Designing a minibinder for a YkvP/CgeB glycosyl transferase-like protein

The target is the spore protein YkvP/CgeB glycosyl transferase-like domain-containing protein from Pseudomonadaceae.

Target sequence: MKVLALSGAGREPDLSCVHERLGQLVDLDLRILGKNEQRDLRRYLRGLDLGRYDRVLLDLHFKNIRRQTAFLRQIPGLLIYEEDACQNYLAASRWRGRFSRCYRGLPNARIVVTGASVAERLRGEGFNVHFLAKGYDPRTIYCEGRARDIELGFVGRTASAAYGERKELLERLAAQEPLQLLRTAPGQPYREMLNRIRYFVSADVGLGEYMAKNFEAMACGCVLLAWRQGSEEAAIGLQDGVHLLLYSDLDELRGHLAEMRGDPVRAEAIAEQGRRFVEAHMSHMHLAEHLFDVLQQAWPEAGKVSAWQALRARFNFF

Starting binder: MTEEEVDRAFERLLRAYYRTADRYERRFIRVSDEDFEELEREHEREMRRLKRRFERLERERAAL

The predicted pose of the binder on its target:
Amino acid sequence: MKVLALSGAGREPDLSCVHERLGQLVDLDLRILGKNEQRDLRRYLRGLDLGRYDRVLLDLHFKNIRRQTAFLRQIPGLLIYEEDACQNYLAASRWRGRFSRCYRGLPNARIVVTGASVAERLRGEGFNVHFLAKGYDPRTIYCEGRARDIELGFVGRTASAAYGERKELLERLAAQEPLQLLRTAPGQPYREMLNRIRYFVSADVGLGEYMAKNFEAMACGCVLLAWRQGSEEAAIGLQDGVHLLLYSDLDELRGHLAEMRGDPVRAEAIAEQGRRFVEAHMSHMHLAEHLFDVLQQAWPEAGKVSAWQALRARFNFF
Amino acid sequence: MTEEEVDRAFERLLRAYYRTADRYERRFIRVSDEDFEELEREHEREMRRLKRRFERLERERAAL
Repeated sequence: MKVLALSGAGREPDLSCVHERLGQLVDLDLRILGKNEQRDLRRYLRGLDLGRYDRVLLDLHFKNIRRQTAFLRQIPGLLIYEEDACQNYLAASRWRGRFSRCYRGLPNARIVVTGASVAERLRGEGFNVHFLAKGYDPRTIYCEGRARDIELGFVGRTASAAYGERKELLERLAAQEPLQLLRTAPGQPYREMLNRIRYFVSADVGLGEYMAKNFEAMACGCVLLAWRQGSEEAAIGLQDGVHLLLYSDLDELRGHLAEMRGDPVRAEAIAEQGRRFVEAHMSHMHLAEHLFDVLQQAWPEAGKVSAWQALRARFNFF
Repeated sequence: MTEEEVDRAFERLLRAYYRTADRYERRFIRVSDEDFEELEREHEREMRRLKRRFERLERERAAL
């Protein structure tokens, strides 16, 4: 199978392990596109014979491609990998409804999204959507067996306007517990910091899906205190009290901490079970293999549907 | 209408859809961020006109 993969320059460093593994599974032609190239794909792909490829994989920024549905719908075997589709359904998002509008122009595209609830809602709107959870890069993120001198921690940005609920949650917790709010350079410093933390607080409030930090913390051997996302845990296979500890408010989080402080053997068992789970299922190697499974599925052939069927698919959502 | 007439009408409508989409794509690529929402509303109005033609044709098809 020959695959043309177009990845945004700002995304490719985070997905390099996925691309490396895909290149072992398919004949991968990976192209890294800057902002201006993403905004005019017809021009970028001029002179490239798309008929040489079995599939085209897009991992590009939604804001740069959303205006180009007339060109994109002409691409056979188009798979869109989209990590931000939750924004389609967030009440406060400027992107509310915009992913659905874009996908109405792409009736033969297949879409991979990173939230199970988002996938189900998009399928309910009639789109061909697969759920694949985010993962972590096992080449850089792993458990080192290091002493854990930080009992309760979070690593990452807290002051982003896009994550105001995160900041508020973490500040309220820090007023009540010895939470350390930490930042590192990416890569080895980040892995080393995660390996020093016993309880990692996930602050994915209001997102409705799991961000990569969850799997990264679990892979480093932390006990993950995760914001309850609803159906996401079942769709991934995560179990409260086995792989992680779920909370919906700070009283519940603090109750978990009190229980675990009184039972360190159980806390260690949860950390180990969580680590084993993500090592077995959630690495970027697994994500690449799942993307490969989606790429292998049969695609509807362009031009084999009636004009009525083609129009129905396009007007179903207006 | 006959079945053949209905099929040809759907084919003509599909071509009109594609012409409209191509026309708006060239404008979408070049329009400023400031003017984008107004262009989206214009495009949506055109798509609703085409959808109403589609719905009329669907009623003709159902009558066959």

Every structure and binding outcome here is computed, and nothing has been measured.

1. The starting binder is the first template, meaning the best design so far. On its second helix, Asp33 forms a salt bridge with target Arg67, and His43 hydrogen-bonds to target Arg101. What follows from Asp33 to Glu with His43 to Leu?

Prediction: A gain, and this mutant becomes the template. Glu33 pairs with both Arg66 and Arg67 in a target loop, while Leu43 has no stable contact. The longer acid's reach may help, though neither substitution is tested alone.

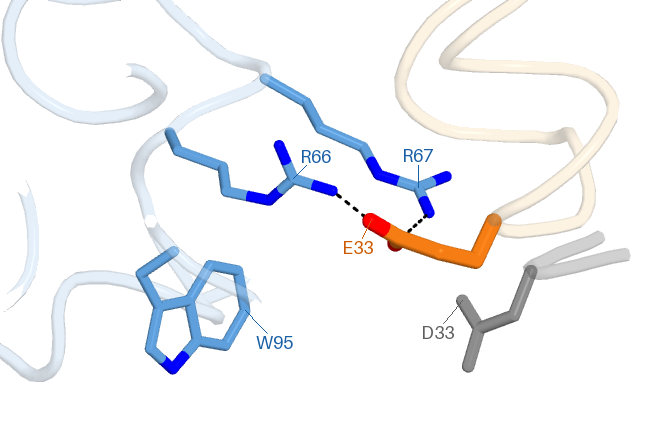
Asp33 to Glu near target Arg66 and Arg67, with the old side chain gray, the new one orange and target residues blue. Throughout, dashed lines are the polar contacts of just the one model drawn; the text goes by what most predictions agree on, which may be fewer bonds.

2. On the binder's first helix, Tyr17 packs against target Arg314 and Phe315, and Ala21 grazes target Arg73. How does Tyr17 to Glu with Ala21 to Ser fare?

Prediction: The pair is computed to be strongly favorable and is carried forward. Glu17 keeps the packing and adds salt bridges to target Arg73 and Arg314, whereas Ser21 makes only light contact. Binder Tyr18 also gains a hydrogen bond to target Arg42. An acid between two arginines plausibly contributes to the gain.

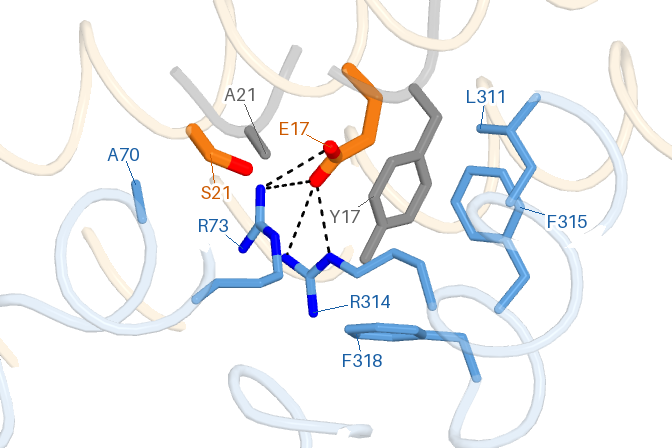
Tyr17 to Glu and Ala21 to Ser near target Arg73, Arg314 and Phe315.

3. Binder Glu25, on the first helix, hydrogen-bonds to the target backbone at Ala70 and Phe71. Glu40, on the second, pairs with target Arg101. What about Glu25 to Ala with Glu40 to Ala?

Prediction: A large loss, with no reliable binding pose. Alanine can supply neither interaction, so either missing carboxylate could be responsible.

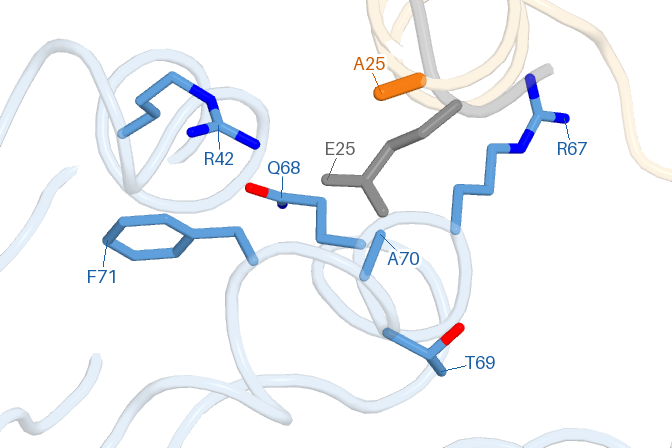
Glu25 to Ala, overlaid on the template's pose near target Gln68, Ala70 and Phe71.

4. Binder Phe28, on the first helix, lies against target Arg67. Phe54, on the second, packs with target Trp308, Leu311, Arg312 and Phe315. What results from Phe28 to Tyr with Phe54 to Arg?

Prediction: This mutant is computed to be very unfavorable, and its placement is uncertain. Putting a charge into a largely hydrophobic patch seems more disruptive than adding a hydroxyl at position 28.

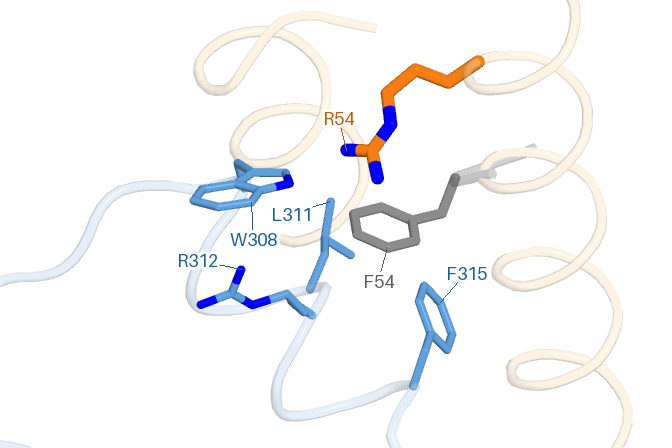
Phe54 to Arg, overlaid on the template's pose beside target Trp308, Leu311, Arg312 and Phe315.

5. Binder Lys51, a turn from Phe54 and its hydrophobic partners, packs against target Phe315 and Phe318 and hydrogen-bonds to their backbone. How does Lys51 to Tyr with Phe54 to Met compare?

Prediction: Another large loss, without a dependable pose. Tyrosine may not reproduce lysine's hydrogen bonds, and methionine, although hydrophobic, lacks a flat ring for packing.

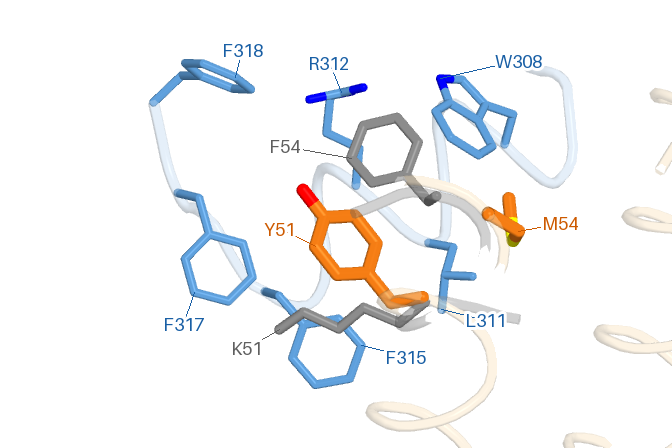
Lys51 to Tyr and Phe54 to Met near target Trp308, Phe315 and Phe318.

6. Binder Glu44, on the second helix, touches target Phe318, as does Lys51. What is the effect of Glu44 to Arg with Lys51 to Phe?

Prediction: The computed effect is strongly unfavorable, and no clear pose emerges. Phenylalanine has no side-chain donor for the target backbone, and Arg44 may be repelled by nearby target Arg101.

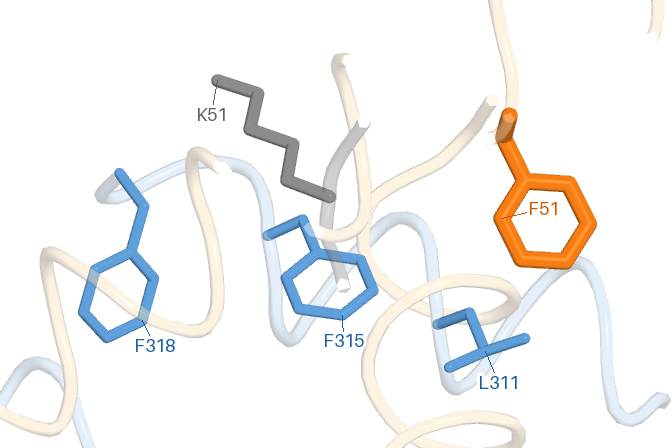
Lys51 to Phe, overlaid on the template's pose near target Phe315 and Phe318.

7. Binder Glu17 bridges target Arg73 and Arg314, while Glu44 rests on target Phe318. What happens with Glu17 to Trp and Glu44 to Met?

Prediction: The loss is large, and the binder cannot be placed reliably. Two acids disappear from beside an arginine-rich surface, and hydrophobic bulk apparently fails to compensate.

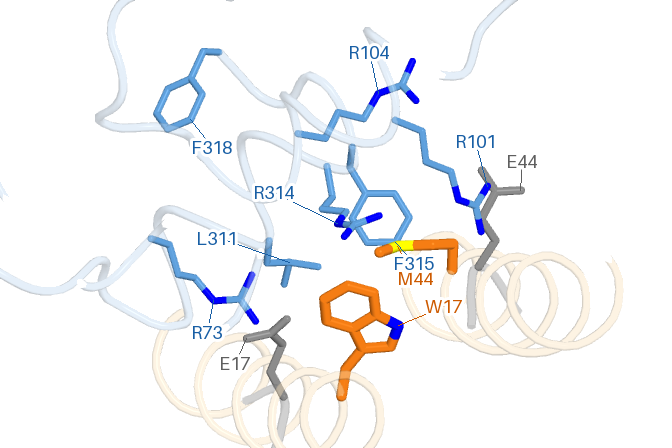
Glu17 to Trp and Glu44 to Met near target Arg73, Arg101, Arg314 and Phe318.

8. Binder Glu25 bonds to the backbone near the start of a target helix, and Glu33 pairs with target Arg66 and Arg67. Where does Glu25 to Arg with Glu33 to Asp lead?

Prediction: To a large loss and an unresolved pose. The starting binder docks with Asp33, so suspicion falls on Arg25, which cannot accept hydrogen bonds from backbone amides and brings positive charge near target Arg42.

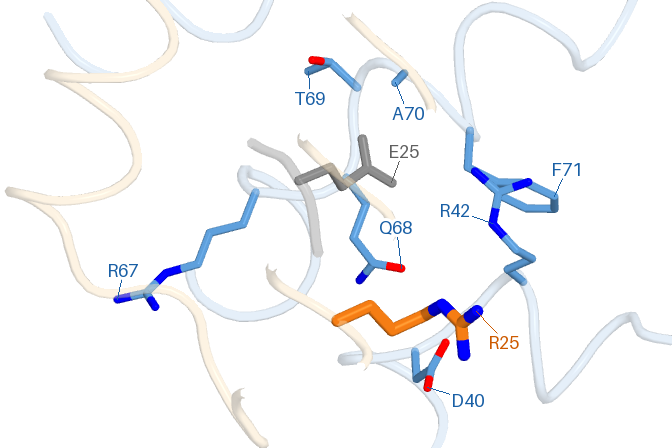
Glu25 to Arg, overlaid on the template's pose near target Arg42, Ala70 and Phe71.

9. Binder Glu25 also packs against target Gln68 and Ala70. With Glu33 to Asp again, at the target's arginine loop, how does Glu25 to Trp do?

Prediction: It is computed to be very unfavorable, although it docks. Trp25 packs against target Arg42, Gln68 and Ala70 without the backbone hydrogen bonds. Asp33 reaches only target Arg67, and binder Tyr18 loses its bond to Arg42. Packing seems a poor replacement for these polar contacts.

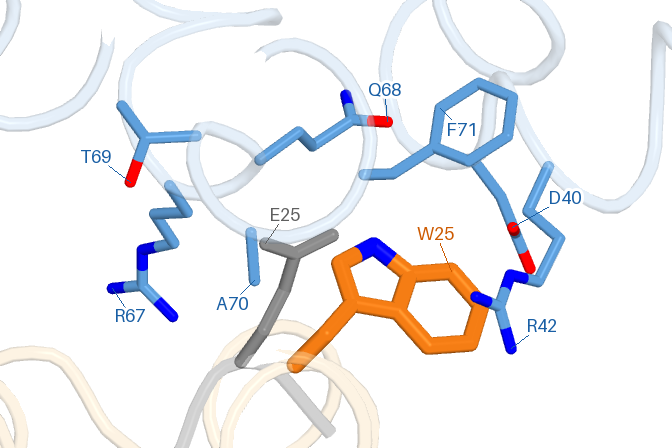
Glu25 to Trp near target Arg42, Gln68 and Ala70.

10. On the binder's second helix, Glu37 pairs with target Arg98 and Glu40 with target Arg101. What comes of Glu37 to Gly with Glu40 to Trp?

Prediction: A large loss, with no trustworthy pose. Neither replacement can form a salt bridge, and glycine may also loosen the helix.

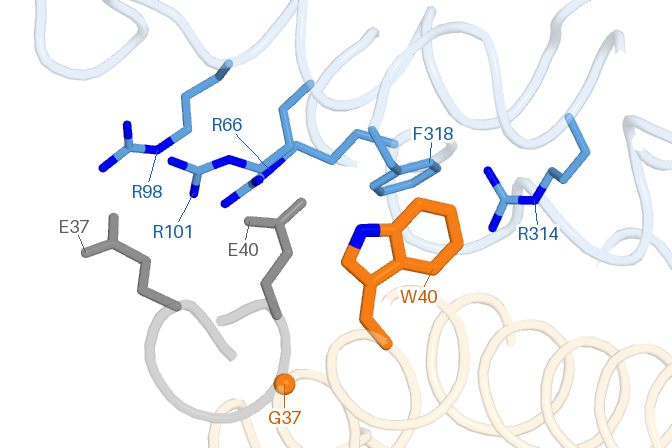
Glu37 to Gly and Glu40 to Trp, overlaid on the template's pose near target Arg98 and Arg101.

11. Binder Phe36, on the second helix, packs against target Arg66 and Arg67, and Phe54 covers the patch around target Trp308. What does Phe36 to Tyr with Phe54 to Arg give?

Prediction: The mutant is strongly unfavorable by computation and has no settled pose. Arg54 has now accompanied two different conservative substitutions with the same result, which implicates it without isolating it.

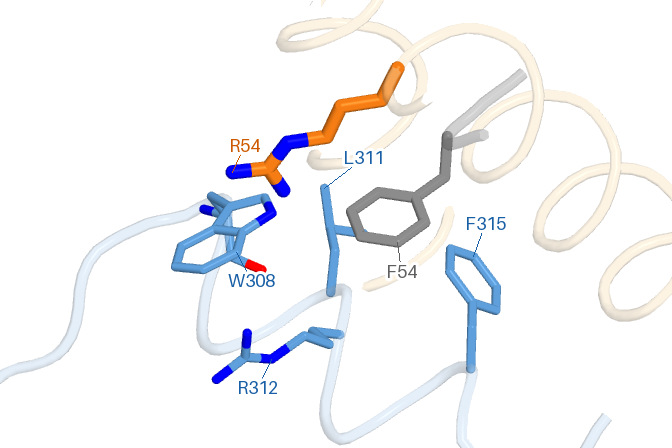
Phe54 to Arg, overlaid on the template's pose near target Trp308, Leu311 and Phe315.

12. Binder Arg26, on the first helix, sits close to the like charge of target Arg42. Leu50, on the second, packs against target Phe315. How does Arg26 to Glu with Leu50 to Phe turn out?

Prediction: A large loss, and the binder shifts. Glu26 pairs with target Arg66 and Arg67, and Phe50 still touches Phe315. However, binder Glu17 loses target Arg73 and Phe315, and Tyr18 loses its bond to Arg42. The new salt bridges may come at the expense of a better overall fit.

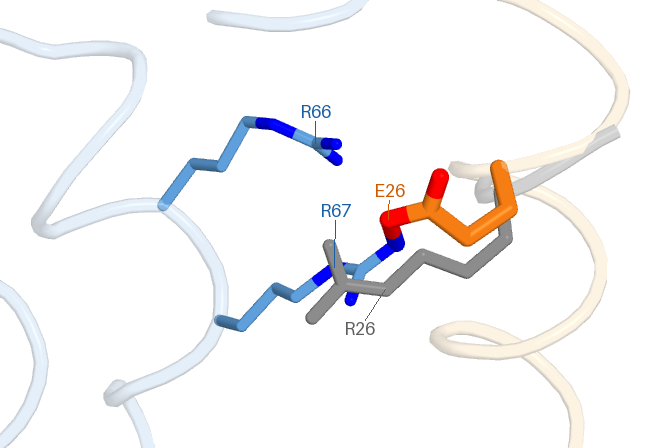
Arg26 to Glu near target Arg66 and Arg67, with the old binder overlaid on the new pose.

13. Binder Tyr18 hydrogen-bonds to target Arg42 and packs against target Gln74, while Phe28 contacts target Arg67. What is expected of Tyr18 to Arg with Phe28 to Glu?

Prediction: The pair is computed to be very unfavorable, leaving the pose in doubt. Arg18 would sit near target Arg42 and Arg73, so repulsion is plausible, though Glu28 could also contribute.

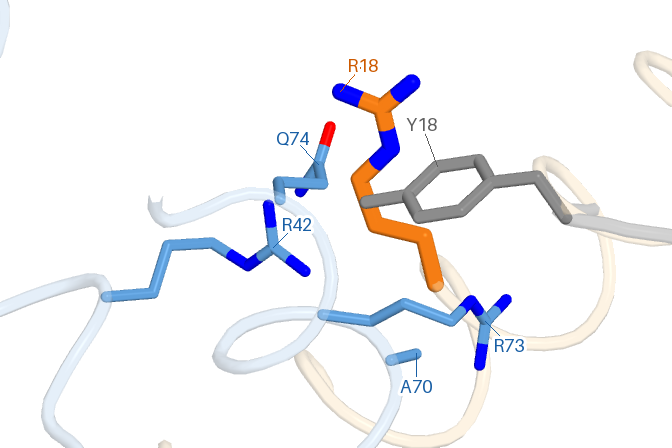
Tyr18 to Arg, overlaid on the template's pose near target Arg42, Arg73 and Gln74.

14. Binder Leu43 has no stable target contact, and Glu44 packs against target Phe318. What follows from Leu43 to His with Glu44 to Asp?

Prediction: A gain, making this mutant the template. Asp44 forms a salt bridge with target Arg101, which the restored His43 only brushes. Binder Ser21, Tyr24 and Glu25 gain hydrogen bonds to target Arg314, Arg101 and Thr69, respectively, though Glu17 and Glu25 give up some contacts. The benefit may be spread across these adjustments.

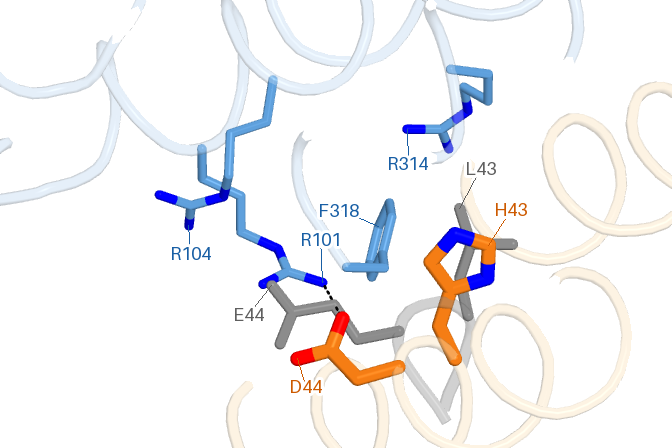
Leu43 to His and Glu44 to Asp near target Arg101, Arg314 and Phe318.

15. Binder Phe28 packs against target Arg67, while Arg49, on the second helix, has no lasting target contact. How does Phe28 to Glu with Arg49 to Ala compare?

Prediction: Essentially no change, so the template stays. Glu28 trades packing for a backbone hydrogen bond to Arg67, and gains and losses elsewhere appear to cancel. This tolerance points toward Arg18 as the problem in mutant 13, although the templates differ.

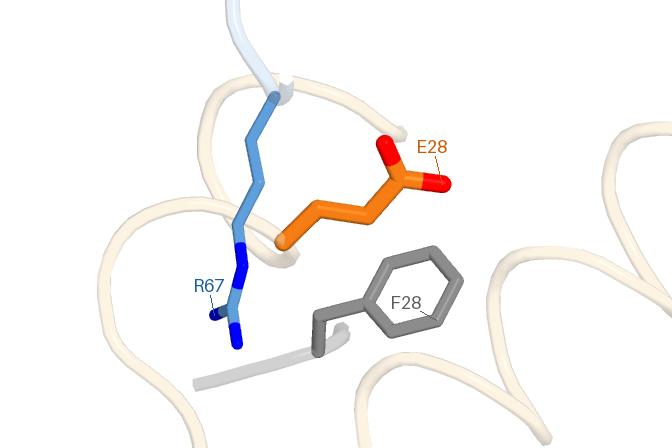
Phe28 to Glu beside target Arg67.

The best design is mutant 14, a large predicted gain over the start, with a confidently modelled interface. It carries Tyr17 to Glu, Ala21 to Ser, Asp33 to Glu and Glu44 to Asp.

Final binder: MTEEEVDRAFERLLRAEYRTSDRYERRFIRVSEEDFEELEREHDREMRRLKRRFERLERERAAL

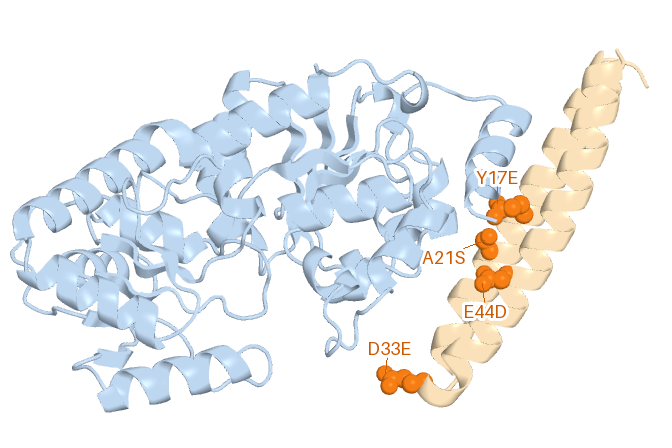
The final complex, with the target pale blue, the binder pale orange and side chains that differ from the start as orange spheres.

The predictions favor acids facing the target's arginines: binder Glu17 at Arg73 and Arg314, Glu40 at Arg98 and Arg101, and Asp44 at Arg101. Glu33 accompanies an early gain but has no steady contact in the final model. Binder Glu25 suits the target backbone around Thr69 and Ala70, Tyr18 bonds to target Arg42, and Lys51 bonds to the backbone of target Phe315 and Phe318.

They also favor hydrophobic cover for the target helix bearing Trp308, Leu311 and Phe315, supplied by binder Phe54 and the untested Phe10, Leu13, Leu14 and Met47. Positions 28 and 49 appear more forgiving.

The computed losses argue against arginine at binder positions 18, 25, 44 and 54, aromatic rings replacing Glu17, Glu25, Glu40 or Lys51, and added salt bridges that displace the binder. Because every mutant pairs two substitutions, each single-position preference remains an inference.